Scientist: The target is a DUF861 domain-containing protein from Rhodobacterales.

Target sequence: MAARFFALDPHGPQGGIQPGSSIDIANVLSGTPNERSASFASLGARFDVGIFVSDAYEERIDDYPVFEVMVILDGHATAESDDGVVTALEPGRVYLLEPGWSGTWRQSEAVRKFTVVFQP

Starting minibinder: EVDEEKLKNKRLFANKEGKKYTVSFKLEGDKVKVKTFNEISEELLKENGFEKIEEEEGRYLVSLEEAQEIIDIIEKLAE

Backbone model:
Amino acid sequence: MAARFFALDPHGPQGGIQPGSSIDIANVLSGTPNERSASFASLGARFDVGIFVSDAYEERIDDYPVFEVMVILDGHATAESDDGVVTALEPGRVYLLEPGWSGTWRQSEAVRKFTVVFQP
Amino acid sequence: EVDEEKLKNKRLFANKEGKKYTVSFKLEGDKVKVKTFNEISEELLKENGFEKIEEEEGRYLVSLEEAQEIIDIIEKLAE
Repeated sequence: MAARFFALDPHGPQGGIQPGSSIDIANVLSGTPNERSASFASLGARFDVGIFVSDAYEERIDDYPVFEVMVILDGHATAESDDGVVTALEPGRVYLLEPGWSGTWRQSEAVRKFTVVFQP
Repeated sequence: EVDEEKLKNKRLFANKEGKKYTVSFKLEGDKVKVKTFNEISEELLKENGFEKIEEEEGRYLVSLEEAQEIIDIIEKLAE
């Protein structure tokens, strides 16, 4: 495949954003996520650059499997680590979630974010 | 040659023709619980002969060797 240099469209790739299910419904504490997502690029099975959109919801996360960089485009969320650290996620900011993290993800509104994930 | 450490908690992806496949693996005792997160990932596993756990959607309980087979399928799809 030819190498590319291109902008990530904040509204998704040409084929649009598809219904997704990266959220394990068994761990949803409240709300209905209605997740939609798409991939802009991948390298093998362990690296993906994509976009994620969901409605308000809350989720328990145990031992997250991947590195995930989040570029928040729209909406707000909080992540509360099991050790009590609370991180506020805001539009225009970038965050990293490391493998092994456990805590509670809370979205009181819809969120749109770019995601870069790596399975070590 | 199956590496149990790499099956402890893992998530793999493939992007083929704009469709995103996502499959996760979690070691549970001497077996691996495999989760699919959308219909196309579930169809991929069913087409390759894996049977889901009864009364659970997108959930499979497989041997270490079968988990490695699924990894190989996803990795080939992602090439």

All structures and binding outcomes here are computed, not measured.

Is predicted binding stronger or weaker with the binder changes Phe13→Pro/Phe37→Ser?

Colleague: Far weaker, with no reliable placement on the target. In the starting binder, Phe13 on the first strand makes a backbone hydrogen bond with target Ala45 and rests against Asp48, Val66 and Val117. Binder Phe37, in a loop, covers target Ser21, Ser22 and Asp24. Proline has no amide hydrogen for strand pairing and serine offers little surface, so either could be responsible.

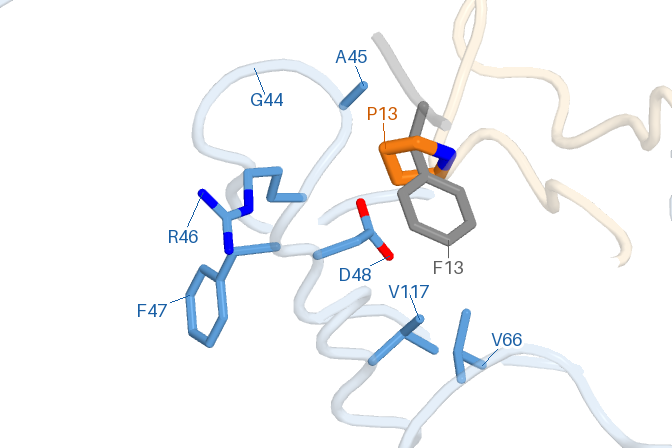
Phe13→Pro near target Ala45, Asp48 and Val117, with the old side chain gray, the new one orange and target residues blue. Throughout, dashed lines are the polar contacts of just the one model drawn; only those that persist from model to model count as bonds in the text.

Scientist: Would you rate Asn9→Tyr/Arg11→Tyr as positive, negative or null for predicted affinity?

Colleague: Strongly negative, most likely. On the binder's first strand, Asn9 hydrogen-bonds to the backbone and side chain of target Asp63, while binder Arg11 lies against target Pro65. The mutant has no dependable bound structure, so I can only infer that bulky rings fit poorly here.

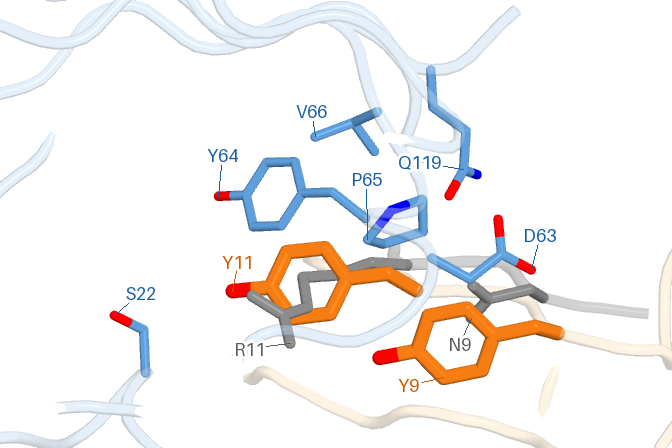
Asn9→Tyr/Arg11→Tyr beside target Asp63, Pro65 and Gln119.

Scientist: Is Lys10→Leu/Phe13→Met expected to enhance binding?

Colleague: Yes, predicted binding improves, and this becomes the parent sequence. Leu10 touches target Gln119 as lysine did. Met13 keeps the backbone bond to target Ala45 but loses Val66. Binder Arg11 gains target Tyr64 and Val66, binder Leu12 gains target Arg46, and binder Asn15 leaves target Ser39. Removing a positive charge near target Arg46 may help, but neither change can be credited alone.

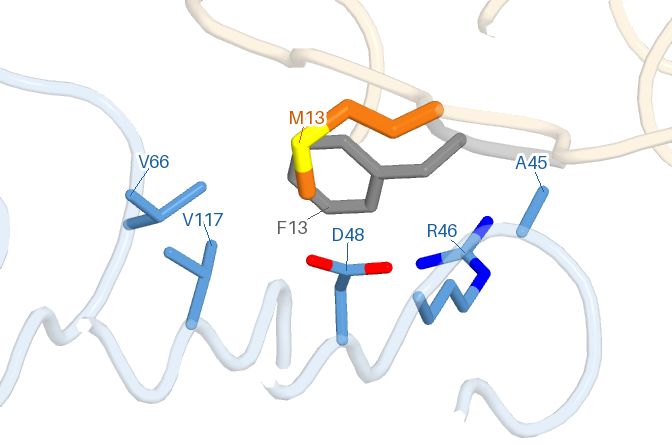
Phe13→Met among target Ala45, Asp48, Val66 and Val117.

Scientist: What's the modelled binding outcome of Asn15→His/Thr22→Tyr?

Colleague: A reduction. Asn15 hydrogen-bonds to target Ser42 and Asp48, and Thr22, on the binder's second strand, to target Ser21. The new histidine and tyrosine merely lean on target Ser39 and Ser22, respectively. Small polar groups seem to suit these polar partners better than rings.

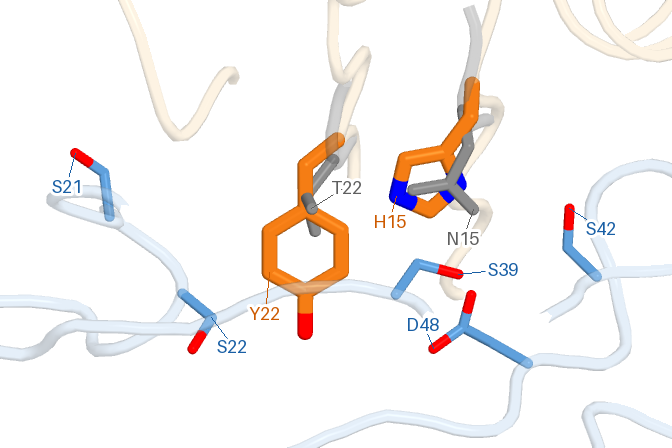
Asn15→His/Thr22→Tyr with target Ser21, Ser22, Ser39, Ser42 and Asp48.

Scientist: Pick the word for predicted binding with Asn9→Glu/Phe37→Met: stronger or weaker?

Colleague: Weaker. Glu9 loses the hydrogen bonds to target Asp63 and brings a negative charge near that acidic residue. Met37 still lies along the target loop but misses its Ile23, and binder Arg11 lets go of target Tyr64 and Val66. Repulsion and reduced coverage could both contribute.

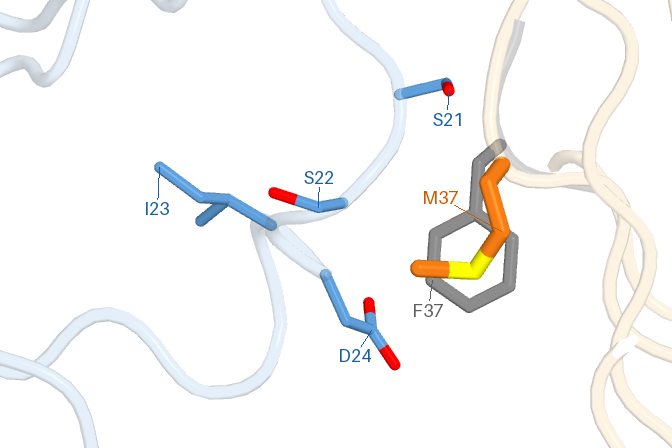
Phe37→Met against target Ser21, Ser22, Ile23 and Asp24.

Scientist: How does Arg11→Gln/Ala78→Asn rate for computed affinity: positive, negative or null?

Colleague: Very negative, most likely. Gln11 retains target Pro65 and the backbone bond to Gln119, but loses Tyr64 and Val66. Ala78, on the binder's third helix, nestles against target Gly44 and Ala45. Asparagine there gives up Ala45 while hydrogen-bonding to target Ser42 and Gly44. New hydrogen bonds need not pay off, since polar groups must shed water to form them.

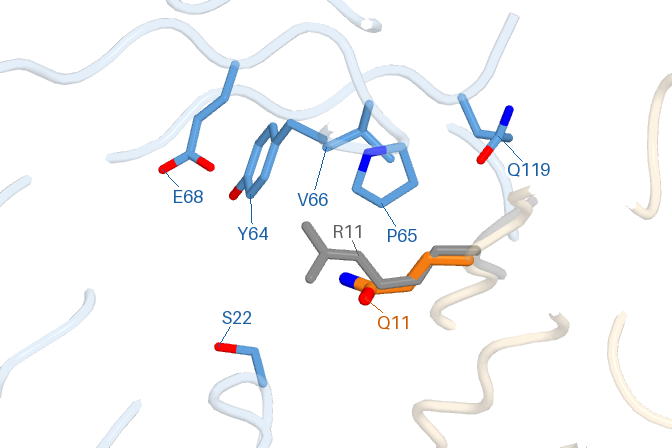
Arg11→Gln near target Tyr64, Pro65, Val66 and Gln119.

Scientist: Does Asn9→Phe/Ala78→Tyr enhance modelled binding?

Colleague: No, it reduces it greatly, and no trustworthy complex emerges. Phenylalanine's side chain cannot hydrogen-bond to target Asp63, and tyrosine may crowd the spot where alanine meets target Gly44 and Ala45.

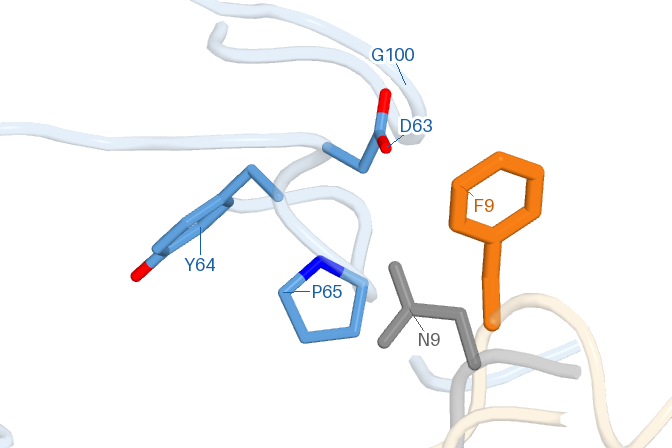
Asn9→Phe beside target Asp63, Tyr64 and Pro65.

Scientist: What is predicted for binding with Arg11→His/Met13→Arg?

Colleague: A reduction. His11 loses target Tyr64 and Val66, and binder Asn9 sits less snugly against target Asp63. Arg13 preserves methionine's contacts with target Ala45, Asp48 and Val117, but forms no salt bridge with the aspartate. Its charge may be poorly accommodated beside the valine.

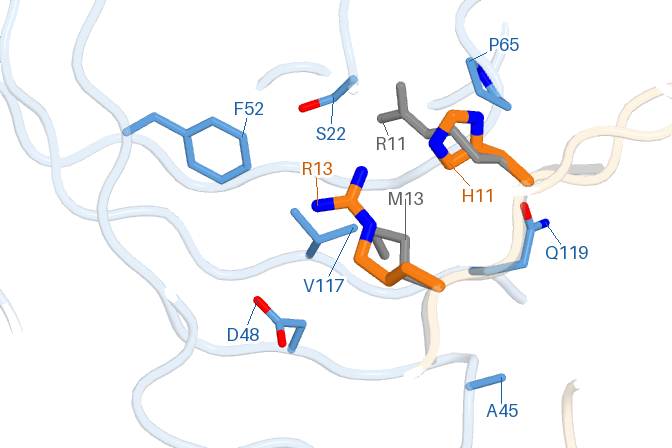
Arg11→His/Met13→Arg with target Ala45, Asp48, Pro65 and Val117.

Scientist: Should we expect stronger or weaker binding from Leu10→Met/Arg11→Phe?

Colleague: Neither; the prediction is about equal, so the parent sequence stays. Met10 still touches target Gln119. Phe11 loses target Tyr64 and Val66 but keeps Pro65 and adds Ser22. This suggests that neither a positive charge at binder position 11 nor its hydrogen bond to Tyr64 is essential.

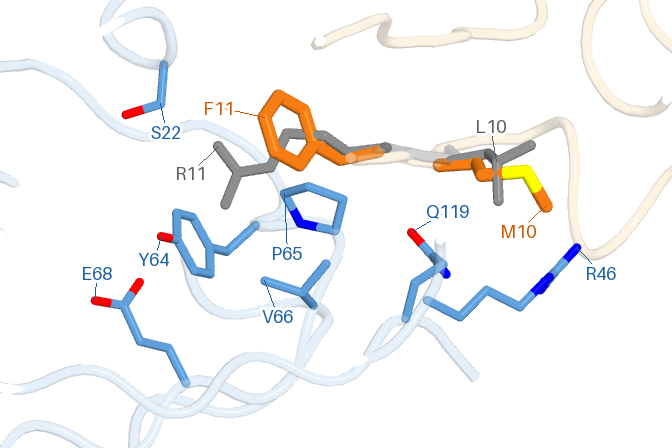
Leu10→Met/Arg11→Phe near target Ser22, Tyr64, Pro65 and Gln119.

Scientist: Rate Lys6→Arg/Leu12→Thr as positive, negative or null for predicted affinity.

Colleague: Heavily negative, most likely, and the binder's position becomes uncertain. Lys6, on its first helix, sits near the like charge of target Arg46, which arginine would not remedy. Binder Leu12 lies against target Ala45 and Arg46, and the shorter, more polar threonine may fail to cover them.

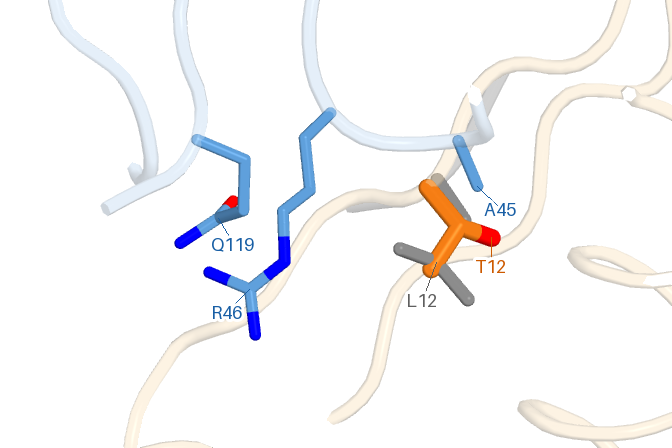
Leu12→Thr beside target Ala45, Arg46 and Gln119.

Scientist: Is the Asn9→Tyr/Arg11→Asn mutant predicted to bind better?

Colleague: No, far worse, without a credible bound arrangement. The changes put at risk the hydrogen bonds to target Asp63 and Tyr64. Every mutant so far that replaces binder Asn9 loses ground, which suggests its small amide matters, although each carries a second change.

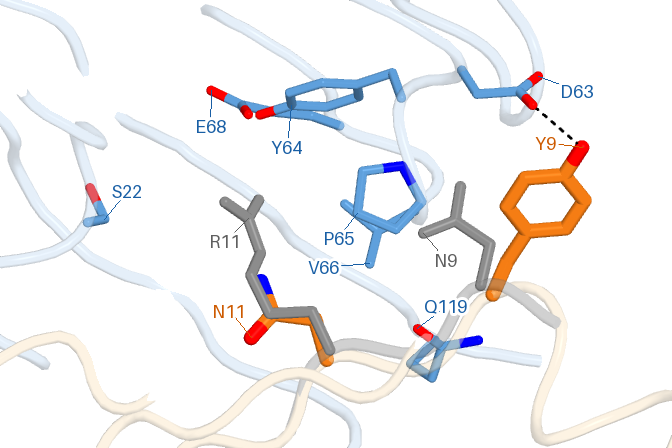
Asn9→Tyr/Arg11→Asn with target Asp63, Tyr64, Pro65 and Val66.

Scientist: What's the computed binding outcome of Leu10→Ile/Arg11→Lys?

Colleague: An improvement, and both changes enter the parent sequence. Ile10 keeps the contact with target Gln119. Lys11 holds on to target Pro65 and Gln119, and trades Tyr64 and Val66 for a hydrogen bond to the backbone of target Ser22. Binder Asn9 loses some packing against target Asp63. Lysine's new link may help, as may isoleucine's preference for strands, but their effects aren't separated.

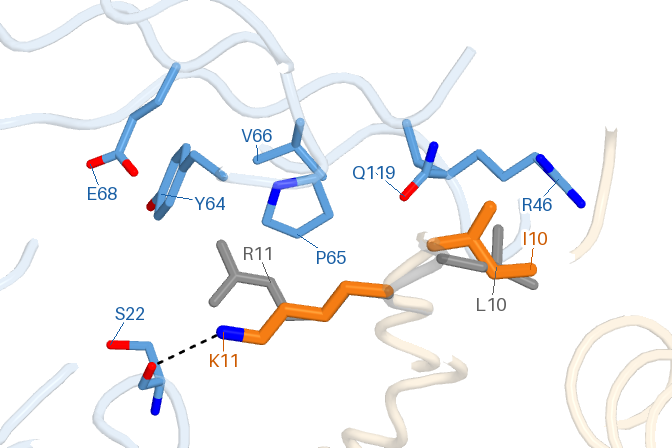
Leu10→Ile/Arg11→Lys near target Ser22, Pro65 and Gln119.

Scientist: Stronger or weaker predicted binding for Asn38→Glu/Arg59→Glu?

Colleague: Weaker. Arg59, on the binder's fourth strand, forms a salt bridge with target Asp24, whereas Glu59 has no lasting partner. Binder loop residue Asn38 rests on target Ser21, which Glu38 only grazes. Binder Phe37 also loses target Ile23, and binder Asn15 loses target Ser42. Added negative charge probably suits this aspartate-bearing loop poorly.

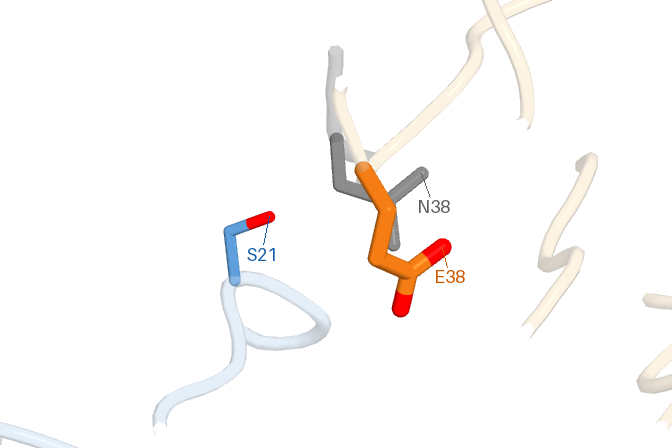
Asn38→Glu beside target Ser21.

Scientist: Is Met13→Phe/Leu64→Lys positive, negative or null for modelled affinity?

Colleague: Positive, most likely, and this becomes the parent sequence. In the previous one, Met13 packs only against target Val117. The restored ring reaches target Ala45, Arg46, Phe47, Asp48, Val117 and Gln119 and keeps the backbone bond, though binder Asn15 loses target Ser42. Fuller packing is a plausible cause. Position 64, on the binder's third helix, has no persistent target contact before or after, but an indirect contribution remains possible.

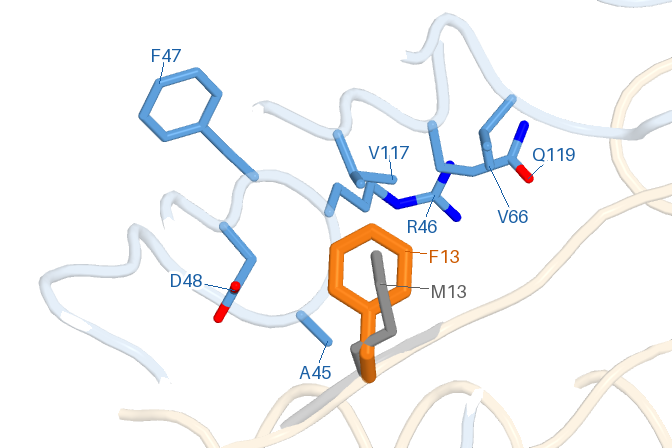
Met13→Phe among target Ala45, Arg46, Phe47, Asp48, Val117 and Gln119.

Scientist: Does Phe13→Gln/Ala78→Trp enhance predicted binding?

Colleague: No, it reduces it. Gln13 keeps the backbone bond to target Ala45 but none of the ring's packing. Trp78 touches target Ser42, Leu43 and Gly44 while losing Ala45, and binder Asn15 regains target Ser42. Those additions apparently cannot make up for the lost packing.

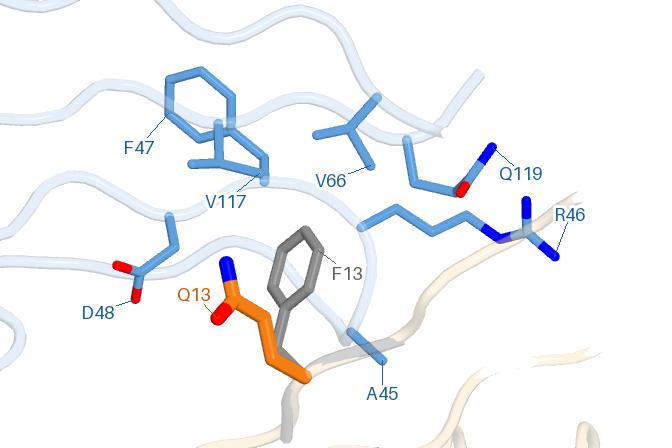
Phe13→Gln near target Ala45, Phe47, Asp48 and Val117.

Scientist: What binding outcome is expected from Ile10→Arg/Lys11→Val?

Colleague: A large reduction, with no convincing docked structure. Arginine replaces the nonpolar contact with target Gln119 and could be repelled by target Arg46. Valine cannot reproduce lysine's hydrogen bond to target Ser22. Both explanations are inferences from the parent sequence's contacts.

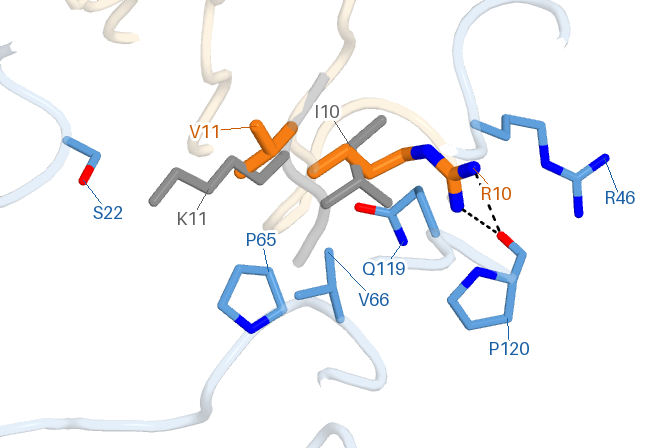
Ile10→Arg/Lys11→Val with target Ser22, Arg46, Pro65 and Gln119.

Scientist: Which word fits computed binding for Ile10→Val/Phe37→Pro, stronger or weaker?

Colleague: Much weaker. Val10 still meets target Gln119, but where Phe37 spans target Ser21 through Asp24, proline only brushes Ser21. Binder Thr22 loses a hydrogen bond to that serine, binder Asn38 slips off it, and binder Phe13 loses target Gln119. The pattern points toward the proline, without clearing the valine.

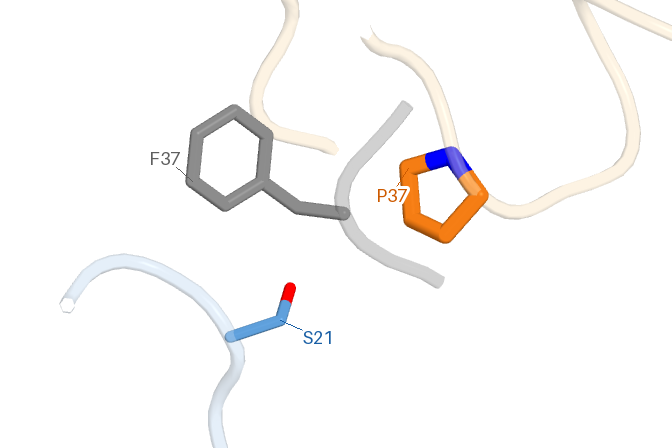
Phe37→Pro beside target Ser21, with the old binder laid onto the new pose.

Scientist: How would you rate Glu75→Arg/Ala78→Gly for predicted affinity?

Colleague: Sharply negative, most likely, and the binder cannot be placed with confidence. Glu75, on its third helix, forms a salt bridge with target Arg46, so arginine could turn attraction into repulsion. Glycine removes the methyl group facing target Gly44 and Ala45, and may loosen the helix.

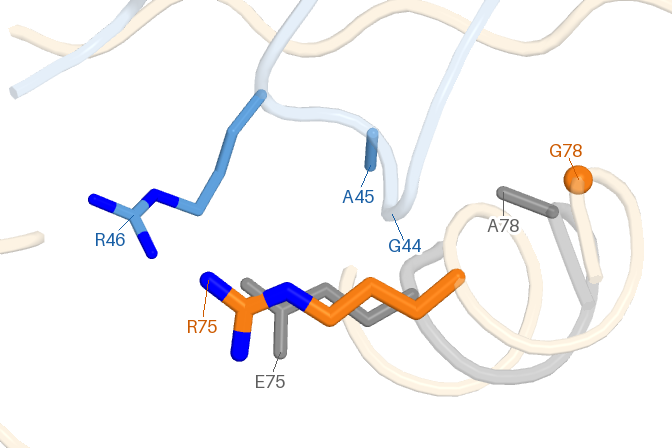
Glu75→Arg/Ala78→Gly near target Gly44, Ala45 and Arg46.

Scientist: Which design comes out best overall?

Colleague: The one carrying Lys10→Ile/Arg11→Lys/Leu64→Lys, with Phe13 back in place. Its predicted binding is far better than the starting binder's, and its interface is modelled with confidence.

Final sequence: EVDEEKLKNIKLFANKEGKKYTVSFKLEGDKVKVKTFNEISEELLKENGFEKIEEEEGRYLVSKEEAQEIIDIIEKLAE

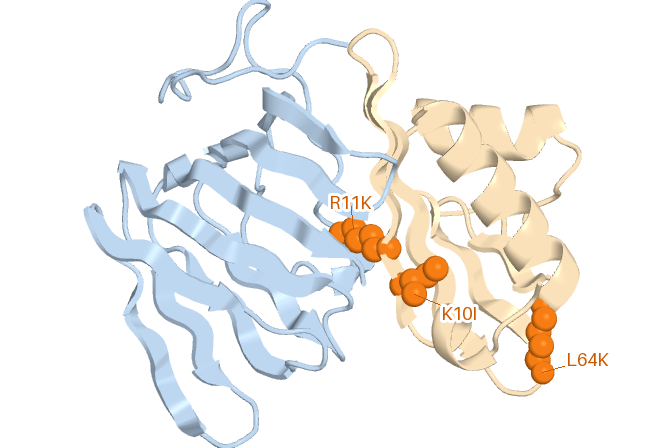
The whole final complex, with the target pale blue, the binder pale orange and side chains that differ from the start as orange spheres.

Scientist: What does this target want from a binder?

Colleague: The predictions favor an interface built around the binder's first strand, though paired changes make individual preferences tentative. They favor a small amide at position 9 for target Asp63, a nonpolar residue such as isoleucine at 10 against target Gln119, and lysine at 11 to reach target Ser22 while lying on Pro65. Arginine and phenylalanine also appear workable at 11. Leucine at 12 covers target Ala45 and Arg46, and phenylalanine at 13 combines broad packing with a backbone bond to target Ala45.

Around that strand, they favor an aromatic ring at binder position 37 over the target loop from Ser21 to Asp24, small polar residues at 15 and 22, and alanine at 78 against target Gly44 and Ala45. Charges should be complementary: binder Lys20 pairs with target Asp48, binder Lys35 with target Asp24, and binder Glu75 with target Arg46.

The predictions disfavor mutants with proline at binder position 13 or 37, rings or glutamate at 9, threonine at 12, acids at 38 and 59, arginine at 10 or 75, and glycine or larger side chains in place of alanine at 78.